Client: How does a binder grip a surface where small, shallow side chains lie among arginines and lysines? It has to cover nonpolar patches while accommodating charges that prefer water. That is the problem at this largely helical site on cytochrome c-554 from Reinekea.

The target sequence is: MKRKQTLFLCLGAALITTALAGDFDREIKARQSFMQVLAYNNGLLANMVRGKVPYDAELAQTAALNLKLAAQMNMSSVWVVGSDMSVAGNDTKTKPELWSTWPKAGSYLTDLGNASALLDGVAGMGLEQMKAAFSDVGKACSACHKDFRAK

The starting minibinder, 69 residues long, is: MTPEEWEEKLKEFEEEHEEEPTDEFLFMDLSEYVFRLEVKAKDGDEELKKLYKRMDELADKNQEKIRKK

This is the structural model for those sequences.
């Protein structure tokens, strides 16, 4: 017990001199969970686009609607200044540049909203129509990750 | 992107897959890049077609690990 208490005290002293890495654990987890919902629905469509499963108009329409609805959610509360990797360490891959260049990140969210709305309108019409609209959803996702997510 | 740039990107994805194979973000990015590479490989270069097959197989492996954990 004394070794663990001494180890905790040493770690506590180091944490007192640094930013509080755990302050935004809930917000980080919430935005990561939100992104997993997006990724799951995108994956259902991707499997049809890639020819791994047959096109299913009802499933495609459901997944596309979910992407559109998710893109419309106001998630501003989970993007807290200071919740990036420079403070939270290994708990997130969000770059600190996200905060200082927020209008750029906001434009990618707008691009996602526009692309997902178009996809929602056509996903149930057929594989060819869905494939044509699917590309812009992926581009919006990748562009944001390229600029603001560490490897 | 050149074939060398595509191969470098594929290696980055392979590394991410080994580190965090169950992260849905990786599958999302892989799927977008697979689609882009398919379009470029369709018109020609056998090297790009081989890279497409490799990246598509990685996406399959990644999705399978996500399901199984």
């Amino acid at each position: 017990m004394k070794r663990k208490q001494t180890l905790f005290l040493c770690l506590g002293a180091a944490l007192i001199t640094t930013a509080l890495a755990g302050d935004f654990d809930r917000e980080i987890k919430a935005r990561q969970s939100f992104m997993q919902v997006l990724a799951y629905n995108n994956g259902l469509l991707a499997n049809m686009v890639r020819g791994k499963v047959p096109y299913d108009a009802e499933l495609a329409q459901t997944a596309a609607l979910n992407l559109k609805l998710a893109a419309q959610m106001n998630m501003s509360s989970v993007w807290v200044v200071g919740s990036d990797m420079s403070v939270a360490g290994n708990d997130t891959k969000t770059k600190p540049e996200l905060w200082s260049t927020w209008p750029k990140a906001g434009s990618y969210l707008t691009d996602l909203g526009n692309a997902s709305a178009l996809l929602d309108g056509v996903a149930g019409m057929g594989l060819e129509q869905m494939k044509a609209a699917f590309s812009d959803v992926g581009k919006a996702c990748s562009a944001c990750h390229k600029d603001f997510r560490a490897k | 992107m050149t074939p060398e740039e595509w191969e470098e990107k594929l290696k980055e994805f392979e590394e991410e897959h080994e580190e965090e194979p169950t992260d849905e973000f990786l599958f999302m990015d892989l799927s977008e890049y697979v689609f882009r590479l398919e379009v470029k490989a369709k018109d020609g270069d056998e090297e790009l077609k081989k890279l497409y097959k490799r990246m598509d197989e990685l996406a399959d492996k990644n999705q399978e690990k996500i399901r199984k954990k």

Consultant: Every structure and change in binding here comes from a computer model judging predicted interfaces, and none is measured. Each round mutates the best design so far.

Client: Does phenylalanine in place of Asp56, in the binder's third helix, weaken binding?

Consultant: Yes, predicted binding is far weaker. Asp56 forms salt bridges with the target's Arg50 and Lys52, plus a backbone hydrogen bond with Arg50. The mutant cannot be placed reliably, plausibly because a neutral ring cannot pair with those charges. The starting design stays.

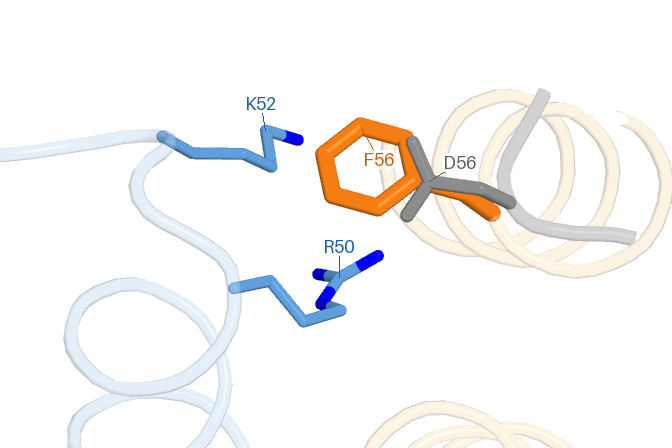
Phenylalanine (orange) in place of Asp56 (gray), with the target's Arg50 and Lys52 (blue). These views use one predicted model apiece and draw its polar contacts as dashes; only those that persist from model to model count as bonds in the text.

Client: With tyrosine in place of Asp29 and glutamine in place of Val34, how well does it bind?

Consultant: Probably far less well. In the binder's second helix, Asp29 hydrogen-bonds to target His145, while Val34 only grazes target Arg50. No dependable arrangement emerges for the pair, so neither can be blamed alone, and both are dropped.

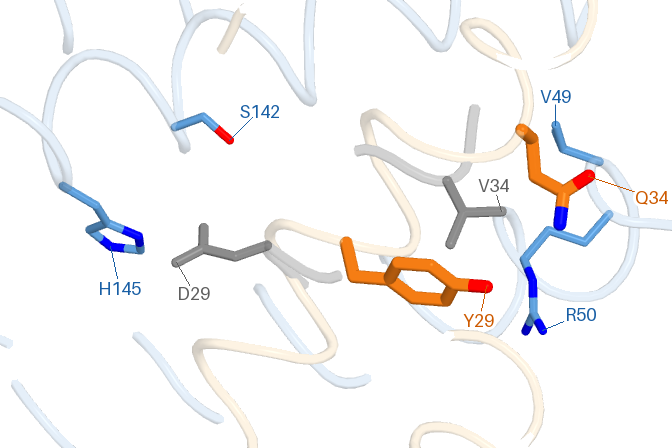
Tyrosine at 29 and glutamine at 34, overlaid on the earlier pose, with target Val49, Arg50, Ser142 and His145.

Client: Would aspartate in place of Glu32 make the binder better?

Consultant: Probably, yes. Glu32, in the second helix, lies against target Gly138 and hydrogen-bonds to Ser142. Aspartate does both and also nestles against that serine, suggesting a shorter acid fits this close approach. Binder Phe25 trades target His145 for Gln36, and binder Met28 leaves target Leu38. Asp32 is carried forward.

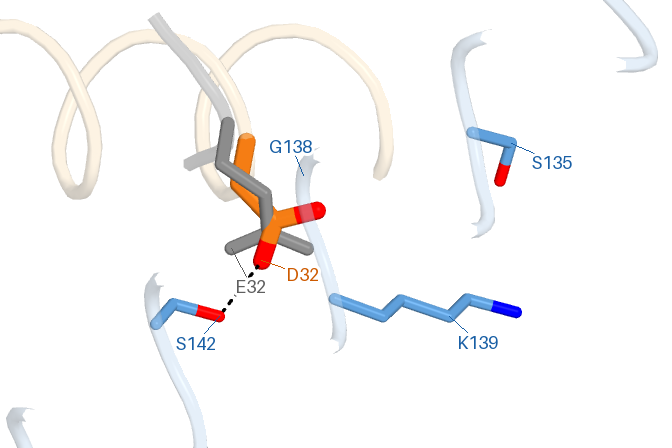
Aspartate in place of Glu32, with target Ser135, Gly138, Lys139 and Ser142.

Client: Is glutamine in place of Glu12, with asparagine in place of Asp56, harmful or helpful?

Consultant: Harmful, the model predicts. Position 12, in the first helix, only brushes target Lys151 either way. Asn56 hydrogen-bonds to target Arg50 but loses both salt bridges. That lost charge is the likelier cause, though the mutations are not separated. Neither is kept.

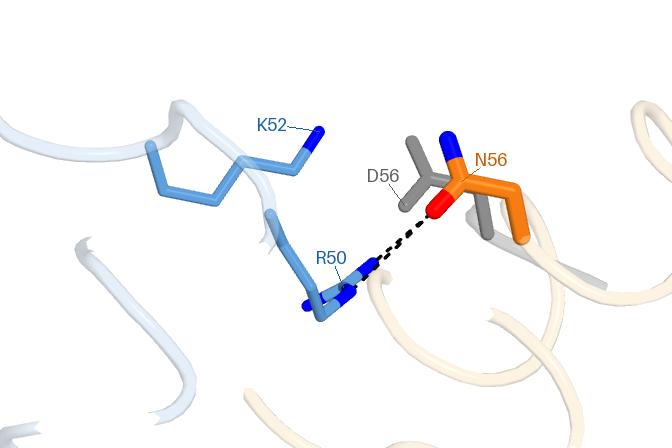
Asparagine in place of Asp56, with target Arg50 and Lys52.

Client: Do isoleucine in place of Glu24 and asparagine in place of Ser31 make it a weaker binder?

Consultant: No, a stronger one, as modelled. Both sit in the second helix. Position 24 exchanges a hydrogen bond to target Gln36 for packing against Met35, Gln36 and Ala39. Where Ser31 hardly reaches target Ala46 and Arg50, Asn31 rests on Ala46 and hydrogen-bonds to target Asn42. Either the nonpolar cover or the longer polar reach could help, and both join the best design so far.

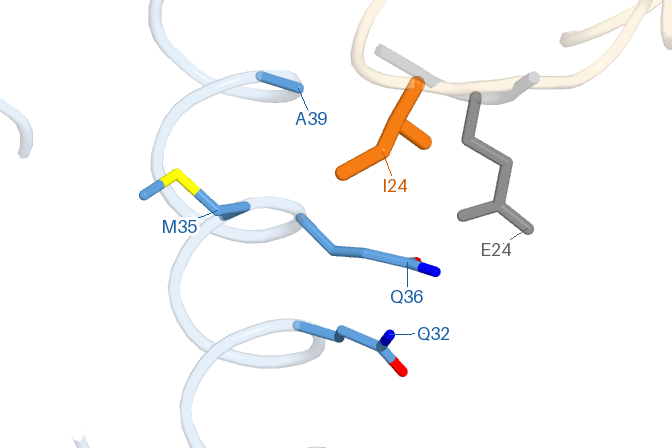
Isoleucine in place of Glu24, with target Gln32, Met35, Gln36 and Ala39.

Client: How does it bind with phenylalanine in place of Asn31?

Consultant: Probably much less well. The model finds no convincing complex. A ring cannot reproduce asparagine's hydrogen bond to target Asn42 and may be too bulky beside Ala46, so Asn31 stays.

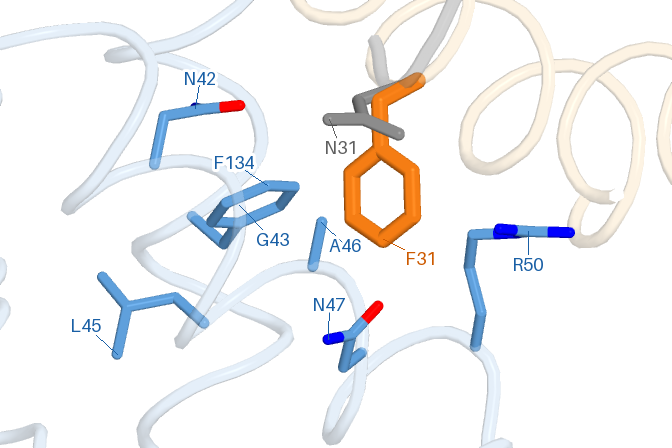
Phenylalanine in place of Asn31, overlaid on the earlier pose, with target residues including Asn42, Ala46 and Arg50.

Client: Would methionine in place of Asp56 improve it?

Consultant: Probably not; it looks far worse. Methionine lies against target Arg50, but the backbone hydrogen bond and both salt bridges disappear. Nonpolar contact seems a poor substitute for charge pairing, even with new hydrogen bonds elsewhere. Asp56 remains.

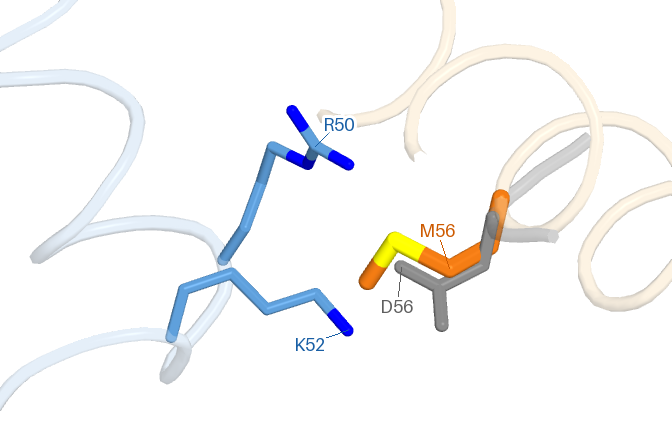
Methionine in place of Asp56, with target Arg50 and Lys52.

Client: Does methionine in place of Phe27, with proline in place of Asp56, harm or help the complex?

Consultant: It is predicted to do great harm. Phe27, in the second helix, covers target Ala39 and Gly43, whereas the mutant has no trustworthy placement. Proline removes the charge at 56 and may distort the third helix, but methionine's share is unknown. Both are discarded.

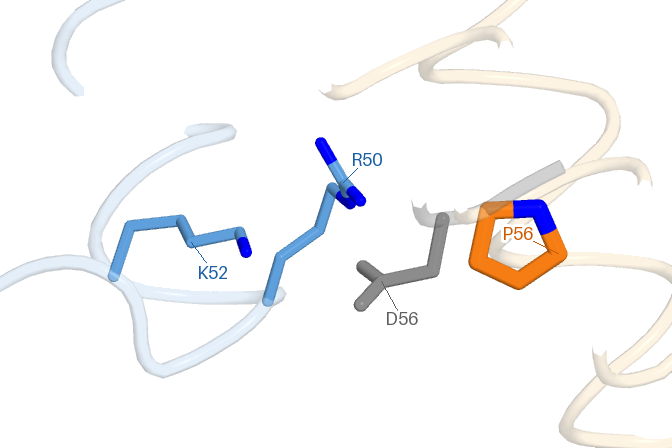
Proline in place of Asp56, with target Arg50 and Lys52.

Client: Does glutamine in place of Arg67 weaken binding?

Consultant: No, computed binding is about the same. Neither side chain makes a lasting target contact from this third-helix position, which probably explains the indifference. The best design so far keeps Arg67.

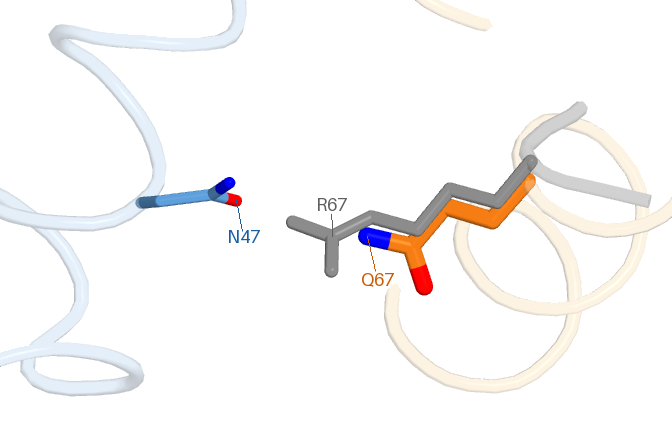
Glutamine in place of Arg67, with target Asn47.

Client: With tyrosine in place of Asp56, how well does it bind?

Consultant: Probably less well than before. Tyrosine leans on target Arg50 and Lys52 and hydrogen-bonds to the arginine's backbone, but forms no salt bridge. Touching these residues apparently counts for less than matching their charge, and the mutation is dropped.

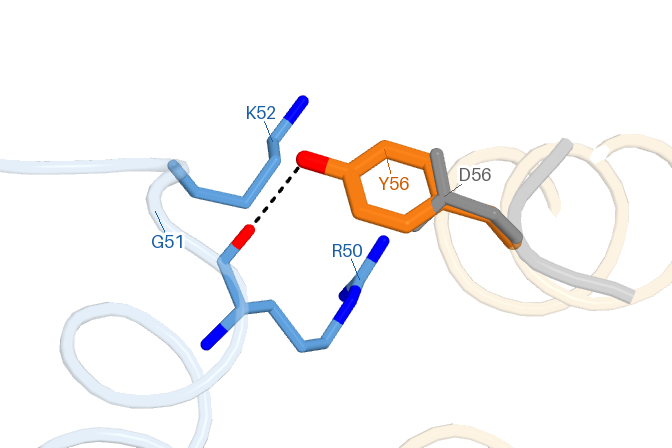
Tyrosine in place of Asp56, with target Arg50, Gly51 and Lys52.

Client: Would leucine in place of Asn31 make the binder better?

Consultant: Probably not; it looks much worse, with no reliable docking. Leucine is close to asparagine in shape but cannot hydrogen-bond to target Asn42. Taken with phenylalanine, that suggests polarity matters here and bulk is not the whole story. Asn31 is retained.

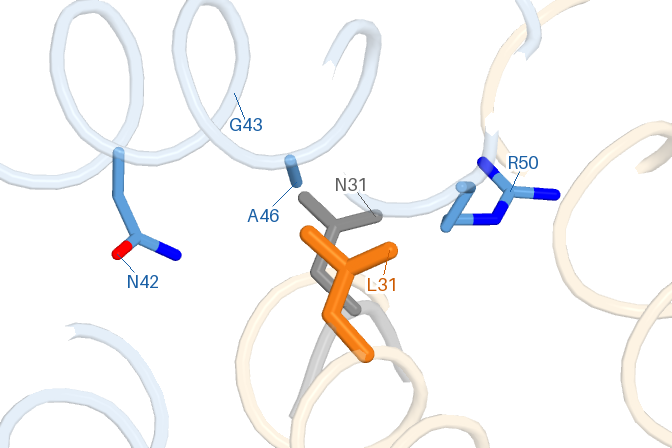
Leucine in place of Asn31, overlaid on the earlier pose, with target Asn42, Gly43, Ala46 and Arg50.

Client: Are asparagines in place of both Asp32 and Asp56 harmful or helpful?

Consultant: Very harmful, by prediction. Asp32's fit against target Gly138 and Ser142 and Asp56's salt bridges give way to an uncertain complex. The shapes hardly change, so losing two negative charges near a basic surface is the likely cause, though their shares are unclear. Both aspartates stay.

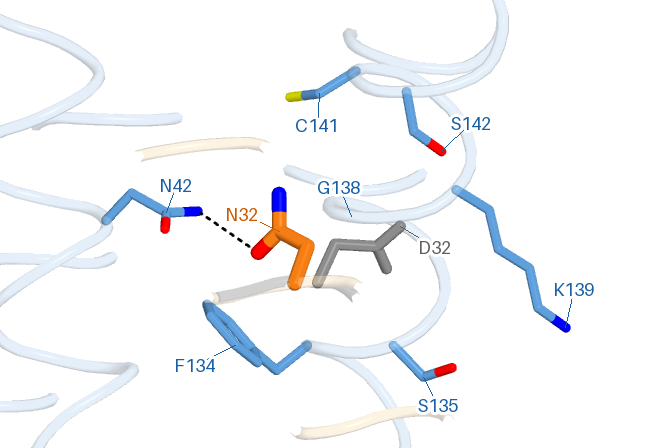
Asparagine in place of Asp32, with target residues including Gly138, Lys139 and Ser142.

Client: Do tryptophan in place of Phe27 and aspartate in place of Asn31 weaken binding?

Consultant: Yes, it is expected to be far weaker, and the binder sits differently. Position 27 moves from target Ala39 and Gly43 to Cys141, Ser142 and His145. Position 31 leaves target Asn42 and Ala46 and merely skims His145. Either the larger ring or the new charge could drive the shift, and the pair is set aside.

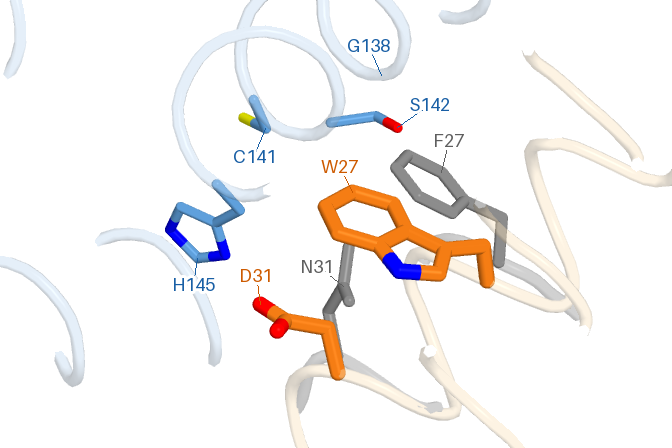
Tryptophan at 27 and aspartate at 31, with the old binder overlaid on the new pose, near target Gly138, Cys141, Ser142 and His145.

Client: With lysine in place of Glu19 and tryptophan in place of Phe27, how well does it bind?

Consultant: Probably better than before. Glu19, in the first helix, has no stable partner, while lysine hydrogen-bonds to the backbone of target Lys151. Tryptophan still covers target Gly43 and reaches Asn47 instead of Ala39. Binder Asp23 gains a salt bridge to target Lys93, though binder Ile24 loses some packing. A broad ring may suit the flat surface at a glycine, but the credit cannot be divided. This also points to Asp31 as the likelier trouble in the previous round. Lys19 and Trp27 are carried forward.

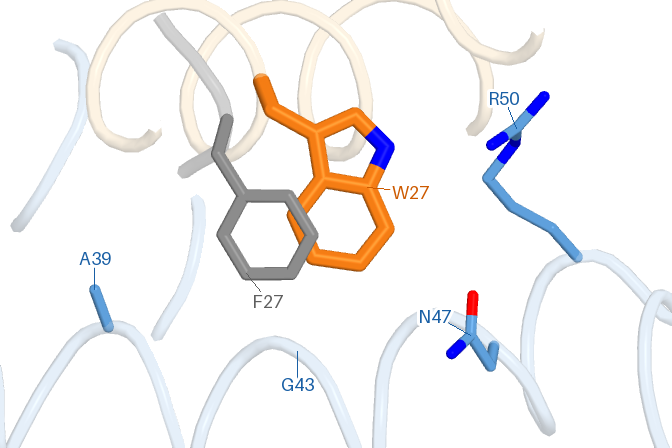
Tryptophan in place of Phe27, with target Ala39, Gly43, Asn47 and Arg50.

Client: Would glutamine in place of Asp23 be an improvement?

Consultant: Probably not; it looks worse. From the loop before the second helix, Asp23 forms salt bridges with target Lys93 and Arg149. Neutral glutamine only grazes Lys93, and binder Phe25 and Trp27 lose some packing. The acid seems to anchor this end of the interface, and it stays.

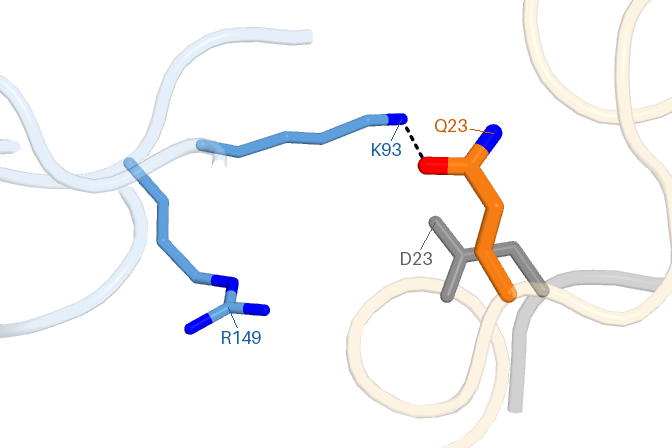
Glutamine in place of Asp23, with target Lys93 and Arg149.

Client: Is leucine in place of Phe35 harmful or helpful?

Consultant: Helpful, in the model. This second-helix phenylalanine touches target Val49, Lys131 and Ser135, while leucine settles among Val49, Arg50 and Phe134. Binder Arg36 gains a hydrogen bond to target Ser142, and binder Glu38 a salt bridge to target Lys131. The smaller side chain may fit the nonpolar patch better and free that lysine to pair. Leu35 is kept.

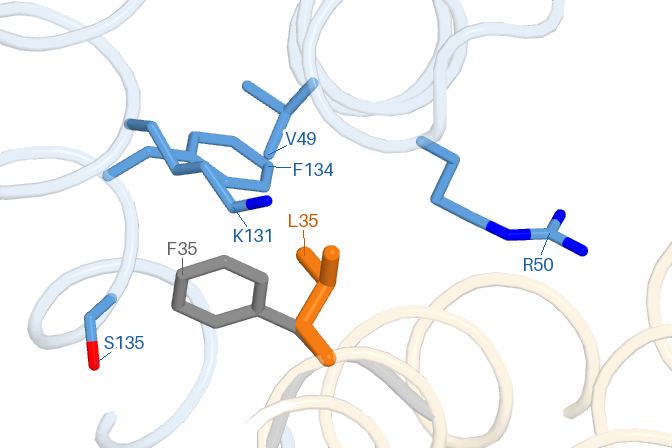
Leucine in place of Phe35, with target Val49, Arg50, Lys131, Phe134 and Ser135.

Client: Do tyrosine in place of Trp27 and aspartate in place of Leu35 make it a weaker binder?

Consultant: Yes, far weaker by prediction, and the binder shifts position. Tyr27 lies on target Ser142 and hydrogen-bonds to His145, away from Gly43 and Asn47. Asp35 abandons leucine's patch and scarcely meets target Met35 and Ala39. Burying a charge against valine and phenylalanine would be costly, which may explain the move, although tyrosine could contribute. Neither is adopted.

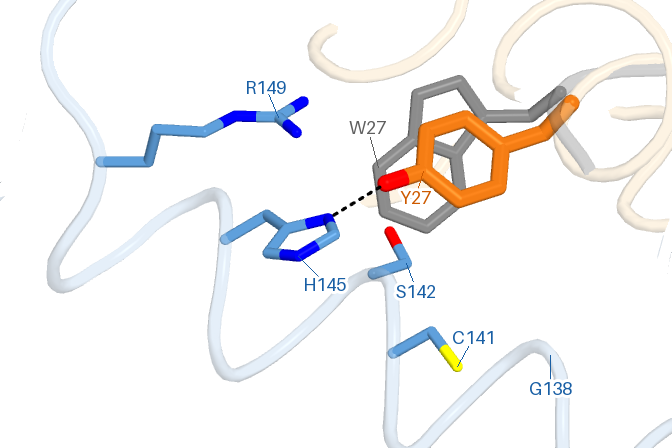
Tyrosine in place of Trp27, with the old binder overlaid on the new pose, near target residues including Ser142, His145 and Arg149.

Client: Which design comes out best overall?

Consultant: The one carrying Lys19, Ile24, Trp27, Asn31, Asp32 and Leu35. It is predicted to bind far better than the start, with a confidently modelled interface.

Its sequence is: MTPEEWEEKLKEFEEEHEKEPTDIFLWMDLNDYVLRLEVKAKDGDEELKKLYKRMDELADKNQEKIRKK

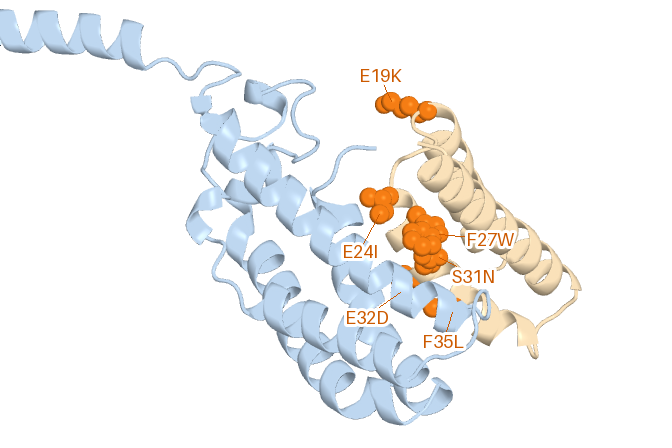
The whole final complex, with the target pale blue, the binder pale orange and side chains that differ from the start as orange spheres.

Client: So what does this target want from a binder?

Consultant: The predictions favor a closely fitting helix flanked by acids. On the binder's second helix, Ile24, Phe25, Trp27 and Met28 supply nonpolar cover around target Ala39, Gly43 and Cys141, and leucine suits the target's Val49 and Phe134 better than phenylalanine does at binder position 35. Between them, the model prefers short polar side chains: Asp29 for target His145, Asp32 for target Ser142, and neutral Asn31 beside target Ala46, hydrogen-bonding to Arg50 in the final complex. The support for Lys19, Ile24 and Trp27 comes only from paired mutations.

On the flanks, the predictions favor Asp23 facing target Arg149, and Asp56 and Asp60 facing target Arg50 and Lys52. They argue against neutralizing position 23 or 56, against a hydrophobic side chain at 31 and, less certainly, against an acid at 31 or 35. Negative charge appears to pay where it meets the target's lysines and arginines, and extra packing there does not replace it.